Side-chain recognition between a minibinder and D,D-heptose 1,7-bisphosphate phosphatase

A surface made largely of loops, with charged side chains and exposed backbone set among small hydrophobic patches, requires a partner to cover nonpolar groups without leaving polar ones unpaired. This site on D,D-heptose 1,7-bisphosphate phosphatase posed that problem for a 70-residue minibinder.

Target sequence: MPLSARPPAAVLFDRDGTLIHDVPYNSDPERVEPVAGARKALDRLRAEGIPVGIVTNQSGVARGLIAPEALRAVNDRVDALLGPFDVWEICPHDDGDHCGCRKPAPGLVLRAARRLGVRPEDCVVIGDIGRDVEAARAAGARGILVPTPVTLPEEVEAAPEVAPDLAAALDLVLGEFRSELRMKRA

Starting binder sequence: MTENEEKLYVIFRKYFGRGDYTYRVYEILKKLGGNEEKLKKVVERLEKEFEKKFLTDEEIKKIINEIANE

The two are predicted to dock like this:
């Protein structure tokens, strides 16, 4: 229960399936397509002075399917369309590397918070699958799920907070104290 | 992604979600060579078979090879 109109210290987004449509192992900047409402959601946070960041798993790097320079080019395109982002945290590992950063492990969220100079507990993580909200929980941050067609029903059921789109997610983030919400009931 | 590509991801996220399901799907799509008809058959067959029991990697590979080689 929010005690006042206190915004989060930062909002961290998954990239694929949340800010841009997912193109698995994408190496082509021209295939980057923002999710509807992504720019507006980010600009709403920026207008409130809230830092925004990206926390993303990119196992294609470990598998040799995405060259580092291609990943940079794709991310530069994301930045051109939706940026600037205050922090980028990228896990390049696959599941066999047993790293601390690949979501649902909390490492990306913890590193993002540290770079921003904020506590993880004061961050919100927004993503489209269960591992995003699990990474938030493991870091002590708040997690909000914005489902896509590949999100499992059990992930929706297990998520602490669910929103139908980014606009609704931002309404949850900024709270009912700051806007007159026209949220539709399901 | 196409509808059948999404369905394939859902299958693998459901049954192999702790692993690198993206890589598993990538290998299947590569084997099918962009053939949407074969992809549809794979999705339908895997949906049907997973309703009966959990499939092993070898059972999945056998199904993919059968359809890819039609």
């Amino acid at each position: 229960m929010p005690l006042s109109a206190r915004p989060p210290a930062a909002v961290l987004f998954d990239r694929d399936g949340t800010l841009i449509h997912d193109v698995p192992y994408n190496s082509d900047p021209e295939r980057v397509e923002p999710v509807a409402g992504a720019r507006k959601a980010l600009d709403r946070l920026r207008a409130e002075g809230i830092p925004v960041g990206i926390v993303t798993n990119q196992s294609g790097v470990a598998r040799g399917l995405i060259a580092p320079e291609a990943l940079r080019a794709v991310n530069d395109r994301v930045d051109a369309l939706l940026g600037p982002f205050d922090v980028w945290e990228i896990c390049p590992h696959d599941d066999g590397d047993h790293c601390g950063c690949r979501k649902p492990a909390p490492g990306l969220v913890l590193r993002a918070a540290r770079r921003l100079g904020v506590r993880p507990e004061d961050c919100v993580v927004i993503g489209d699958i269960g591992r995003d909200v699990e990474a938030a929980r493991a870091a002590g941050a708040r997690g909000i799920l914005v489902p896509t067609p590949v999100t499992l029903p059990e992930e929706v059921e297990a998520a602490p907070e669910v929103a139908p789109d980014l606009a609704a997610a931002l309404d949850l983030v900024l709270g009912e104290f700051r806007s007159e919400l026209r949220m539709k009931r399901a | 992604m196409t509808e059948n590509e999404e369905k394939l991801y859902v299958i693998f996220r459901k049954y192999f979600g702790r692993g690198d399901y993206t890589y598993r799907v990538y290998e299947i799509l590569k084997k099918l060579g962009g053939n949407e008809e074969k992809l549809k058959k794979v999705v339908e067959r895997l949906e049907k078979e997973f309703e009966k029991k959990f499939l092993t990697d070898e059972e999945i590979k056998k199904i993919i090879n059968e359809i890819a080689n039609e």

The binder faced the site with its first two helices and the loop between them. Each design was made from the working design, the best up to that point, and compared with it. All structures and outcomes were computed, not measured, with each effect judged by scoring a predicted interface.

1. The first design had tyrosine in place of Arg13, in the binder's first helix. The arginine packed against target Ile129 and Leu152, hydrogen-bonded to the backbone of Val150 and formed a salt bridge with Glu155. The variant was far inferior by the score and was set aside. It could not be placed reliably on the target, so its contacts were unknown. A bulky, rigid phenol probably could not reproduce the arginine's polar contacts in the same space.

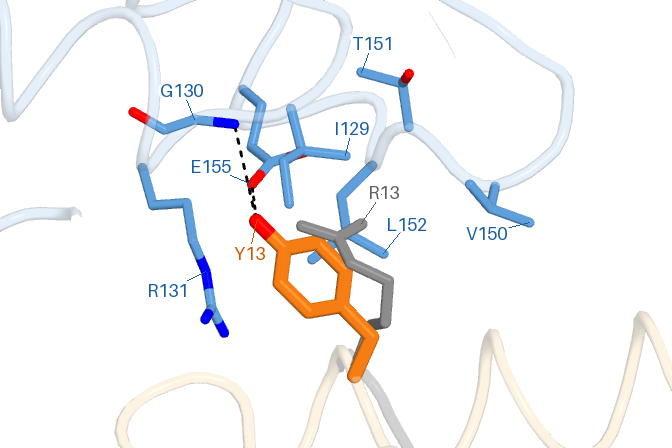
Tyrosine (orange) in place of binder Arg13 (gray), with target residues in blue, including Ile129, Val150, Leu152 and Glu155. Only one of the repeated predictions is pictured each time, with dashes for its possible hydrogen bonds; some don't hold up in repeat predictions, and the text doesn't count them.

2. Alanine was put in place of Arg18, a binder loop residue that only grazed target Arg102. The two designs came out about level in the prediction, and arginine stayed. Alanine made the same marginal contact, suggesting that the long side chain had contributed little.

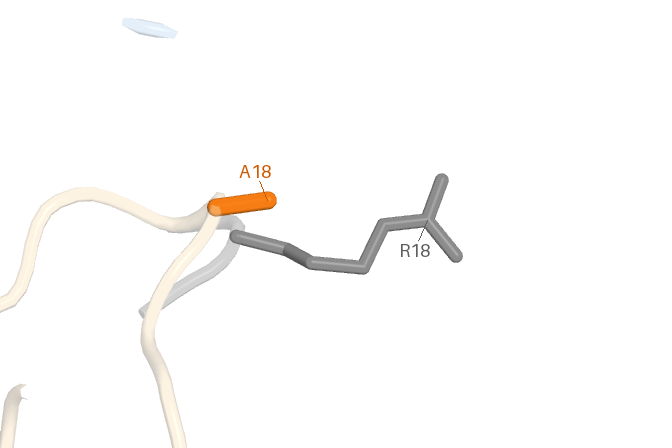
Alanine in place of binder Arg18, with no target residue near enough to be drawn.

3. Histidine in place of Arg13 altered the binder residue that linked target Ile129, Val150, Leu152 and Glu155. The score was essentially unchanged, and the working design kept arginine. Histidine preserved the packing and the bond to the Val150 backbone, and met Glu155 with a hydrogen bond instead of a salt bridge. Elsewhere, binder Gly19 gained a backbone hydrogen bond to target Arg102, while binder Glu6 lost contact with Val150. A well-placed hydrogen-bond donor could apparently stand in for a full positive charge.

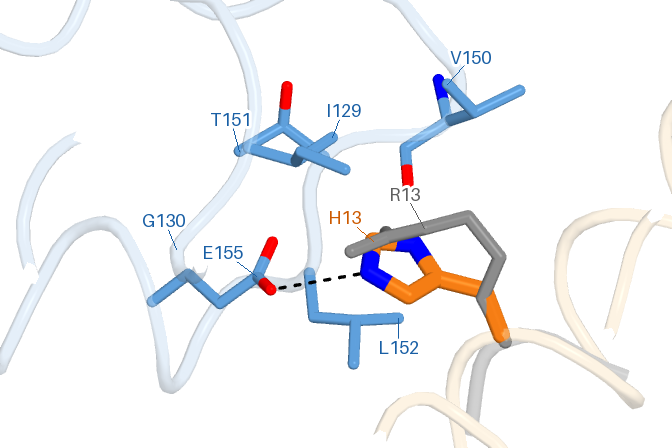
Histidine in place of binder Arg13, with target Ile129, Val150, Leu152 and Glu155.

4. This design carried phenylalanine in place of Val10, which rested on target Val150 from the binder's first helix. It was comparable by the score and was not adopted. The ring reached target Leu152 and Pro153 as well as Val150, but binder Asp20 lost its hydrogen bond to target Ser59. The wider packing may have been offset by that loss.

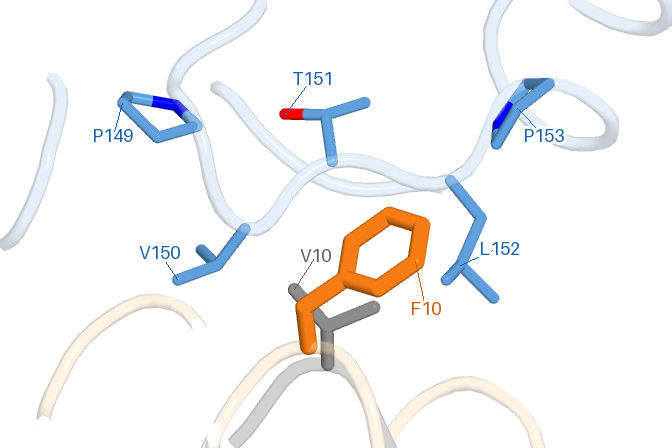
Phenylalanine in place of binder Val10, with target Val150, Leu152 and Pro153.

5. Two binder substitutions came together: aspartate in place of Arg18 in the loop, and phenylalanine in place of Tyr23 in the second helix. Arg18 had brushed target Arg102, while Tyr23 lay against target Arg63 and Leu65 and made a backbone hydrogen bond to target Tyr25. The pair came out ahead in the prediction, and both entered the working design. Phe23 kept the tyrosine's contacts, and Asp18 lightly touched target Asp95. The hydroxyl seemed dispensable, but the contacts did not explain the gain, and neither substitution could be credited alone.

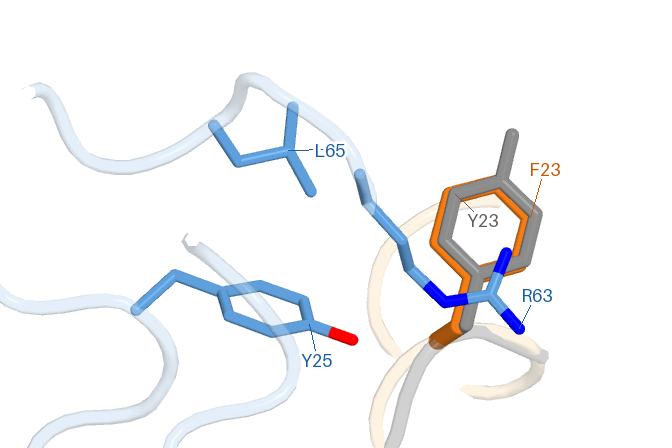
Phenylalanine in place of binder Tyr23, with target Tyr25, Arg63 and Leu65.

6. Proline was introduced in place of Asp20 in the binder loop. The aspartate packed and formed a salt bridge with target Arg63, and made a backbone hydrogen bond to target Asp95 despite their like charges. This design was inferior by the score, so aspartate remained. No dependable arrangement of the complex emerged. Proline lacks both the charge and a backbone NH, and it constrains loop geometry, any of which might have mattered.

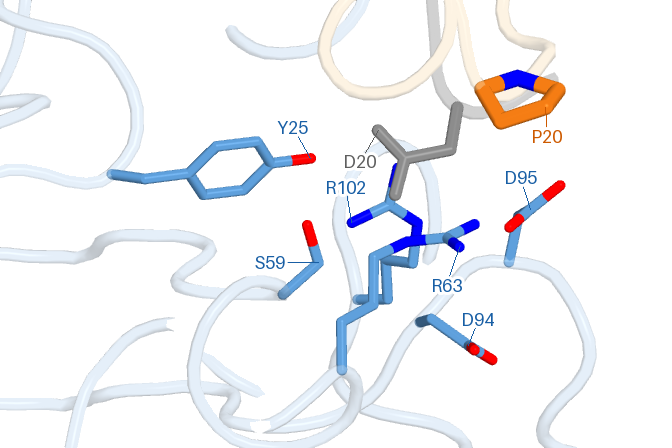
Proline in place of binder Asp20, with target Ser59, Arg63 and Asp95.

7. Leucine stood in place of Tyr9, whose ring lay on target Pro24 from the binder's first helix. The prediction put this design behind, and tyrosine was retained. Leucine scarcely reached Pro24 or target Val150. Binder Val10 and Arg13 gained packing on target Pro149 and Val150, respectively, but binder Glu6 left Val150 and binder Asp20 lost its backbone bond to target Asp95. Leucine's shape may have suited neither of the neighboring patches.

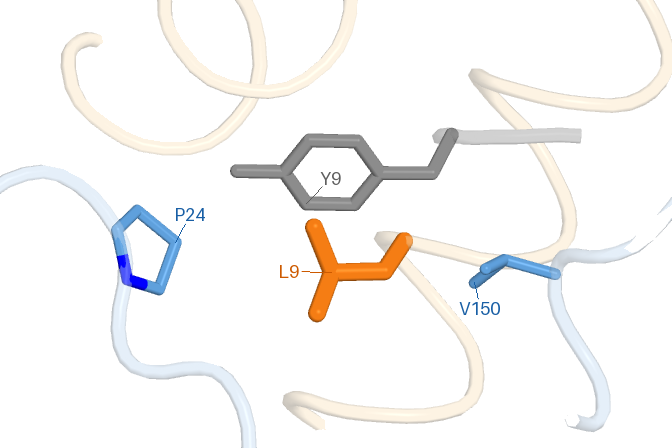
Leucine in place of binder Tyr9, with target Pro24 and Val150.

8. Glutamate in place of Asp18 lengthened a binder loop side chain that had just reached target Asp95. The score hardly moved, and aspartate was kept. Glutamate made only a glancing contact with target Pro104, consistent with a position on the margin of the interface.

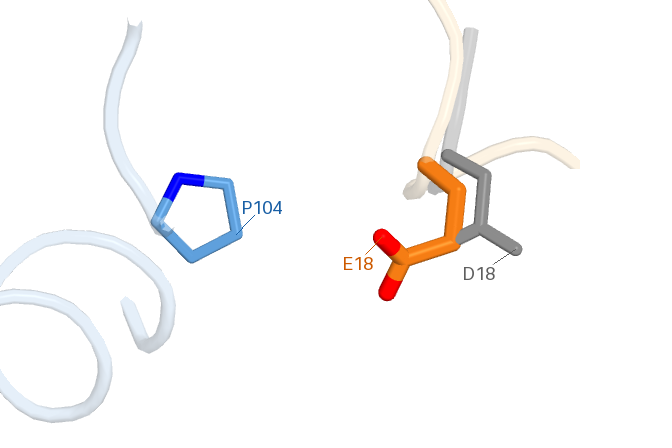
Glutamate in place of binder Asp18, with target Pro104.

9. The next design had serine in place of Gly19, a binder loop residue in faint contact with target Asp95, Arg102 and Arg131. Superior by the score, it became the working design. Serine touched the same residues just as lightly, but binder Gly17 gained a backbone hydrogen bond to Arg131. The benefit may have been indirect, with the less flexible residue favoring a useful loop shape.

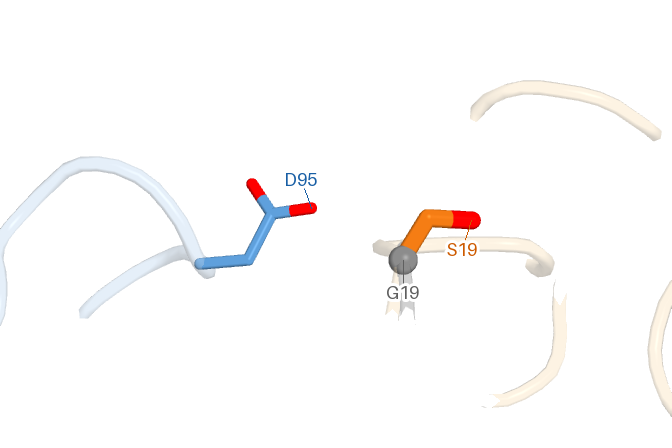
Serine in place of binder Gly19, with target Asp95.

10. Leucine was put in place of Glu6, which lay against target Pro149 and Val150 from the binder's first helix. The prediction showed no appreciable difference, and glutamate stayed. Leucine held both contacts, while binder Val10 lost its packing on Val150. Any advantage of a nonpolar side chain on this nonpolar patch may have been cancelled by that loss.

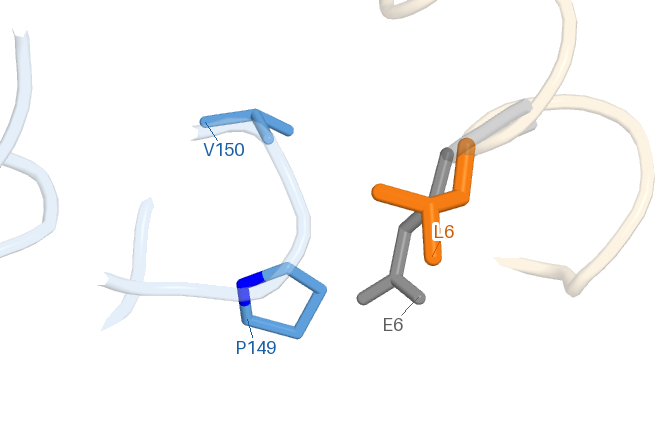
Leucine in place of binder Glu6, with target Pro149 and Val150.

11. Threonine in place of Tyr9 exchanged the binder ring on target Pro24 for a small, branched side chain. This design came out ahead and was carried forward. Thr9 packed against target Val150. Binder Asp20 gained a hydrogen bond to target Tyr25, and binder Tyr21 and Thr22 settled against target Ile129 and Pro24, respectively. Binder Lys14 lost its packing on target Leu152, and binder Gly17 its bond to target Arg131. Since leucine had fallen behind here, albeit in an earlier working design, the likely cause was a reseating allowed by threonine's compact shape, beyond mere removal of the ring.

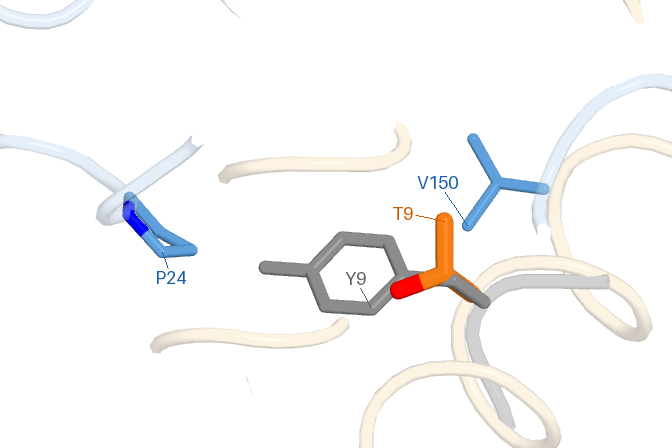
Threonine in place of binder Tyr9, with target Pro24 and Val150.

12. Tryptophan was introduced in place of Lys14, which now only skimmed target Leu152 from the binder's first helix. The variant fell far behind in the prediction and was dropped. Its placement was too uncertain for contacts to explain the result, although the large indole may not have fitted, or the lysine's charge may have mattered.

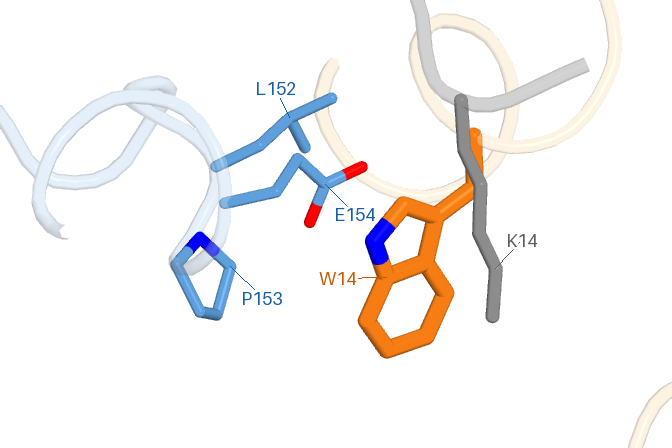
Tryptophan in place of binder Lys14, with target Leu152, Pro153 and Glu154.

13. Methionine stood in place of binder Arg13, which still packed against target Ile129 and Leu152 and bonded to Glu155 and the Val150 backbone. By the score this design was greatly inferior, and arginine remained. The prediction gave no trustworthy binding geometry. Methionine is long and flexible, but its side chain donates no hydrogen bond. Together with the histidine and tyrosine results, this suggested a need for donors in a particular geometry.

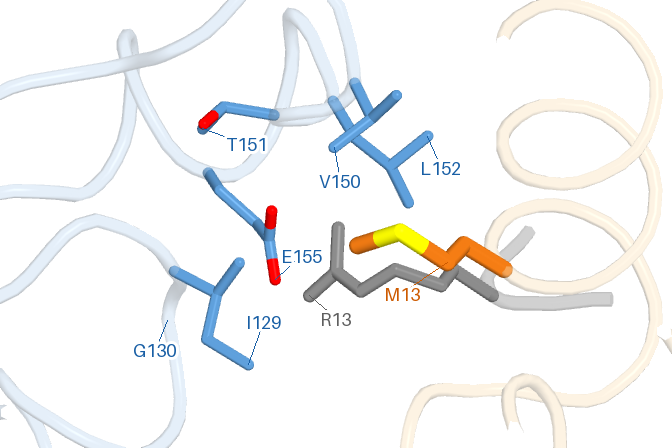
Methionine in place of binder Arg13, with target Ile129, Val150, Leu152 and Glu155.

14. This design carried leucine in place of Tyr26, which covered target Tyr25 and Leu65 from the binder's second helix. It came out far behind, leaving the working design unchanged. Leucine retained Tyr25 but no longer packed against Leu65, and binder Tyr21 lost its contact with target Ile129. The aromatic ring's reach was probably needed to span the patch.

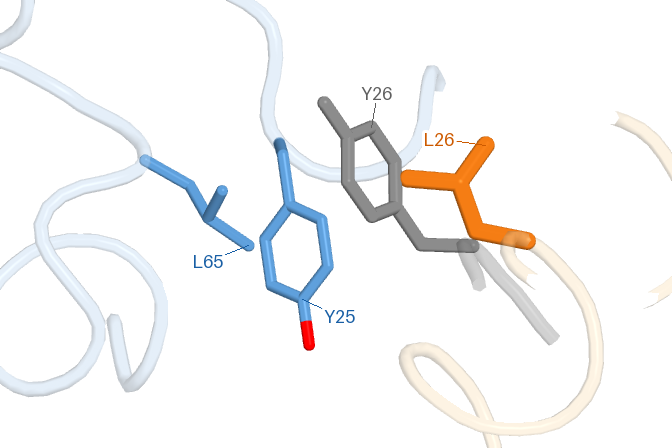
Leucine in place of binder Tyr26, with target Tyr25 and Leu65.

15. Isoleucine was put in place of binder Glu6, which rested on target Pro149 and Val150. The result was superior by the score and became the working design. Ile6 packed against Pro149 alone, while binder Asp20 lost its hydrogen bond to target Tyr25 and binder Thr22 its contact with target Pro24. These changes did not explain the gain. Leucine had made no difference in an earlier working design, so isoleucine's branching or the presence of binder Thr9 may have mattered more than hydrophobicity alone.

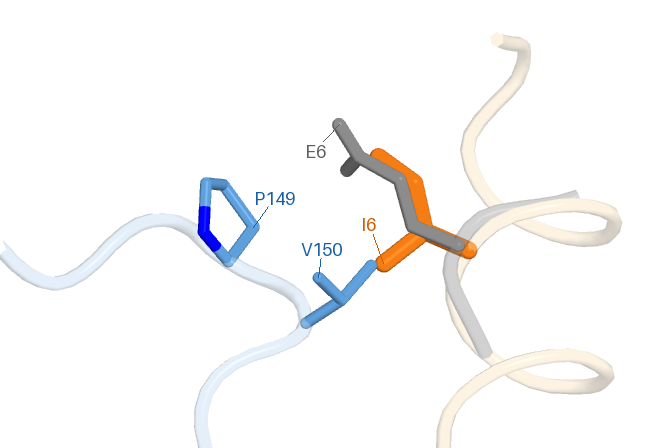
Isoleucine in place of binder Glu6, with target Pro149 and Val150.

Design 15 was the best overall and far superior to the start by the score, with a confidently predicted interface. It carried the new residues Ile6, Thr9, Asp18, Ser19 and Phe23.

Final binder sequence: MTENEIKLTVIFRKYFGDSDYTFRVYEILKKLGGNEEKLKKVVERLEKEFEKKFLTDEEIKKIINEIANE

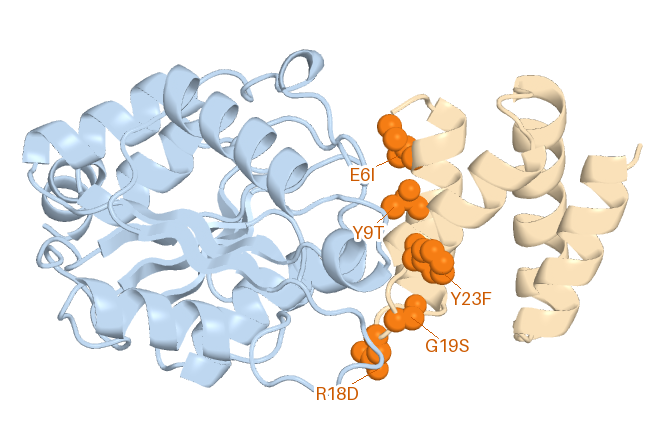
The final complex, with the target pale blue, the binder pale orange and the side chains that differ from the start as orange spheres.

On the binder's first helix, the predictions favored arginine at position 13, or comparably histidine, to pack against target Ile129 and Leu152 while bonding to Glu155 and the Val150 backbone. Beside it, the β-branched binder residues Ile6, Thr9 and Val10 covered target Pro149 and Val150, with phenylalanine tolerated at 10. In the binder loop, the predictions favored serine at 19 and aspartate at 20, the latter engaging target Ser59, Arg63 and Asp95, while position 18 was permissive. On the second helix they favored aromatic rings at 23 and 26 against target Tyr25 and Leu65, with no hydroxyl needed at 23. The choices predicted to be worth avoiding were tyrosine or methionine at 13, tryptophan at 14 and leucine at 26, and less severely proline at 20 and leucine at 9.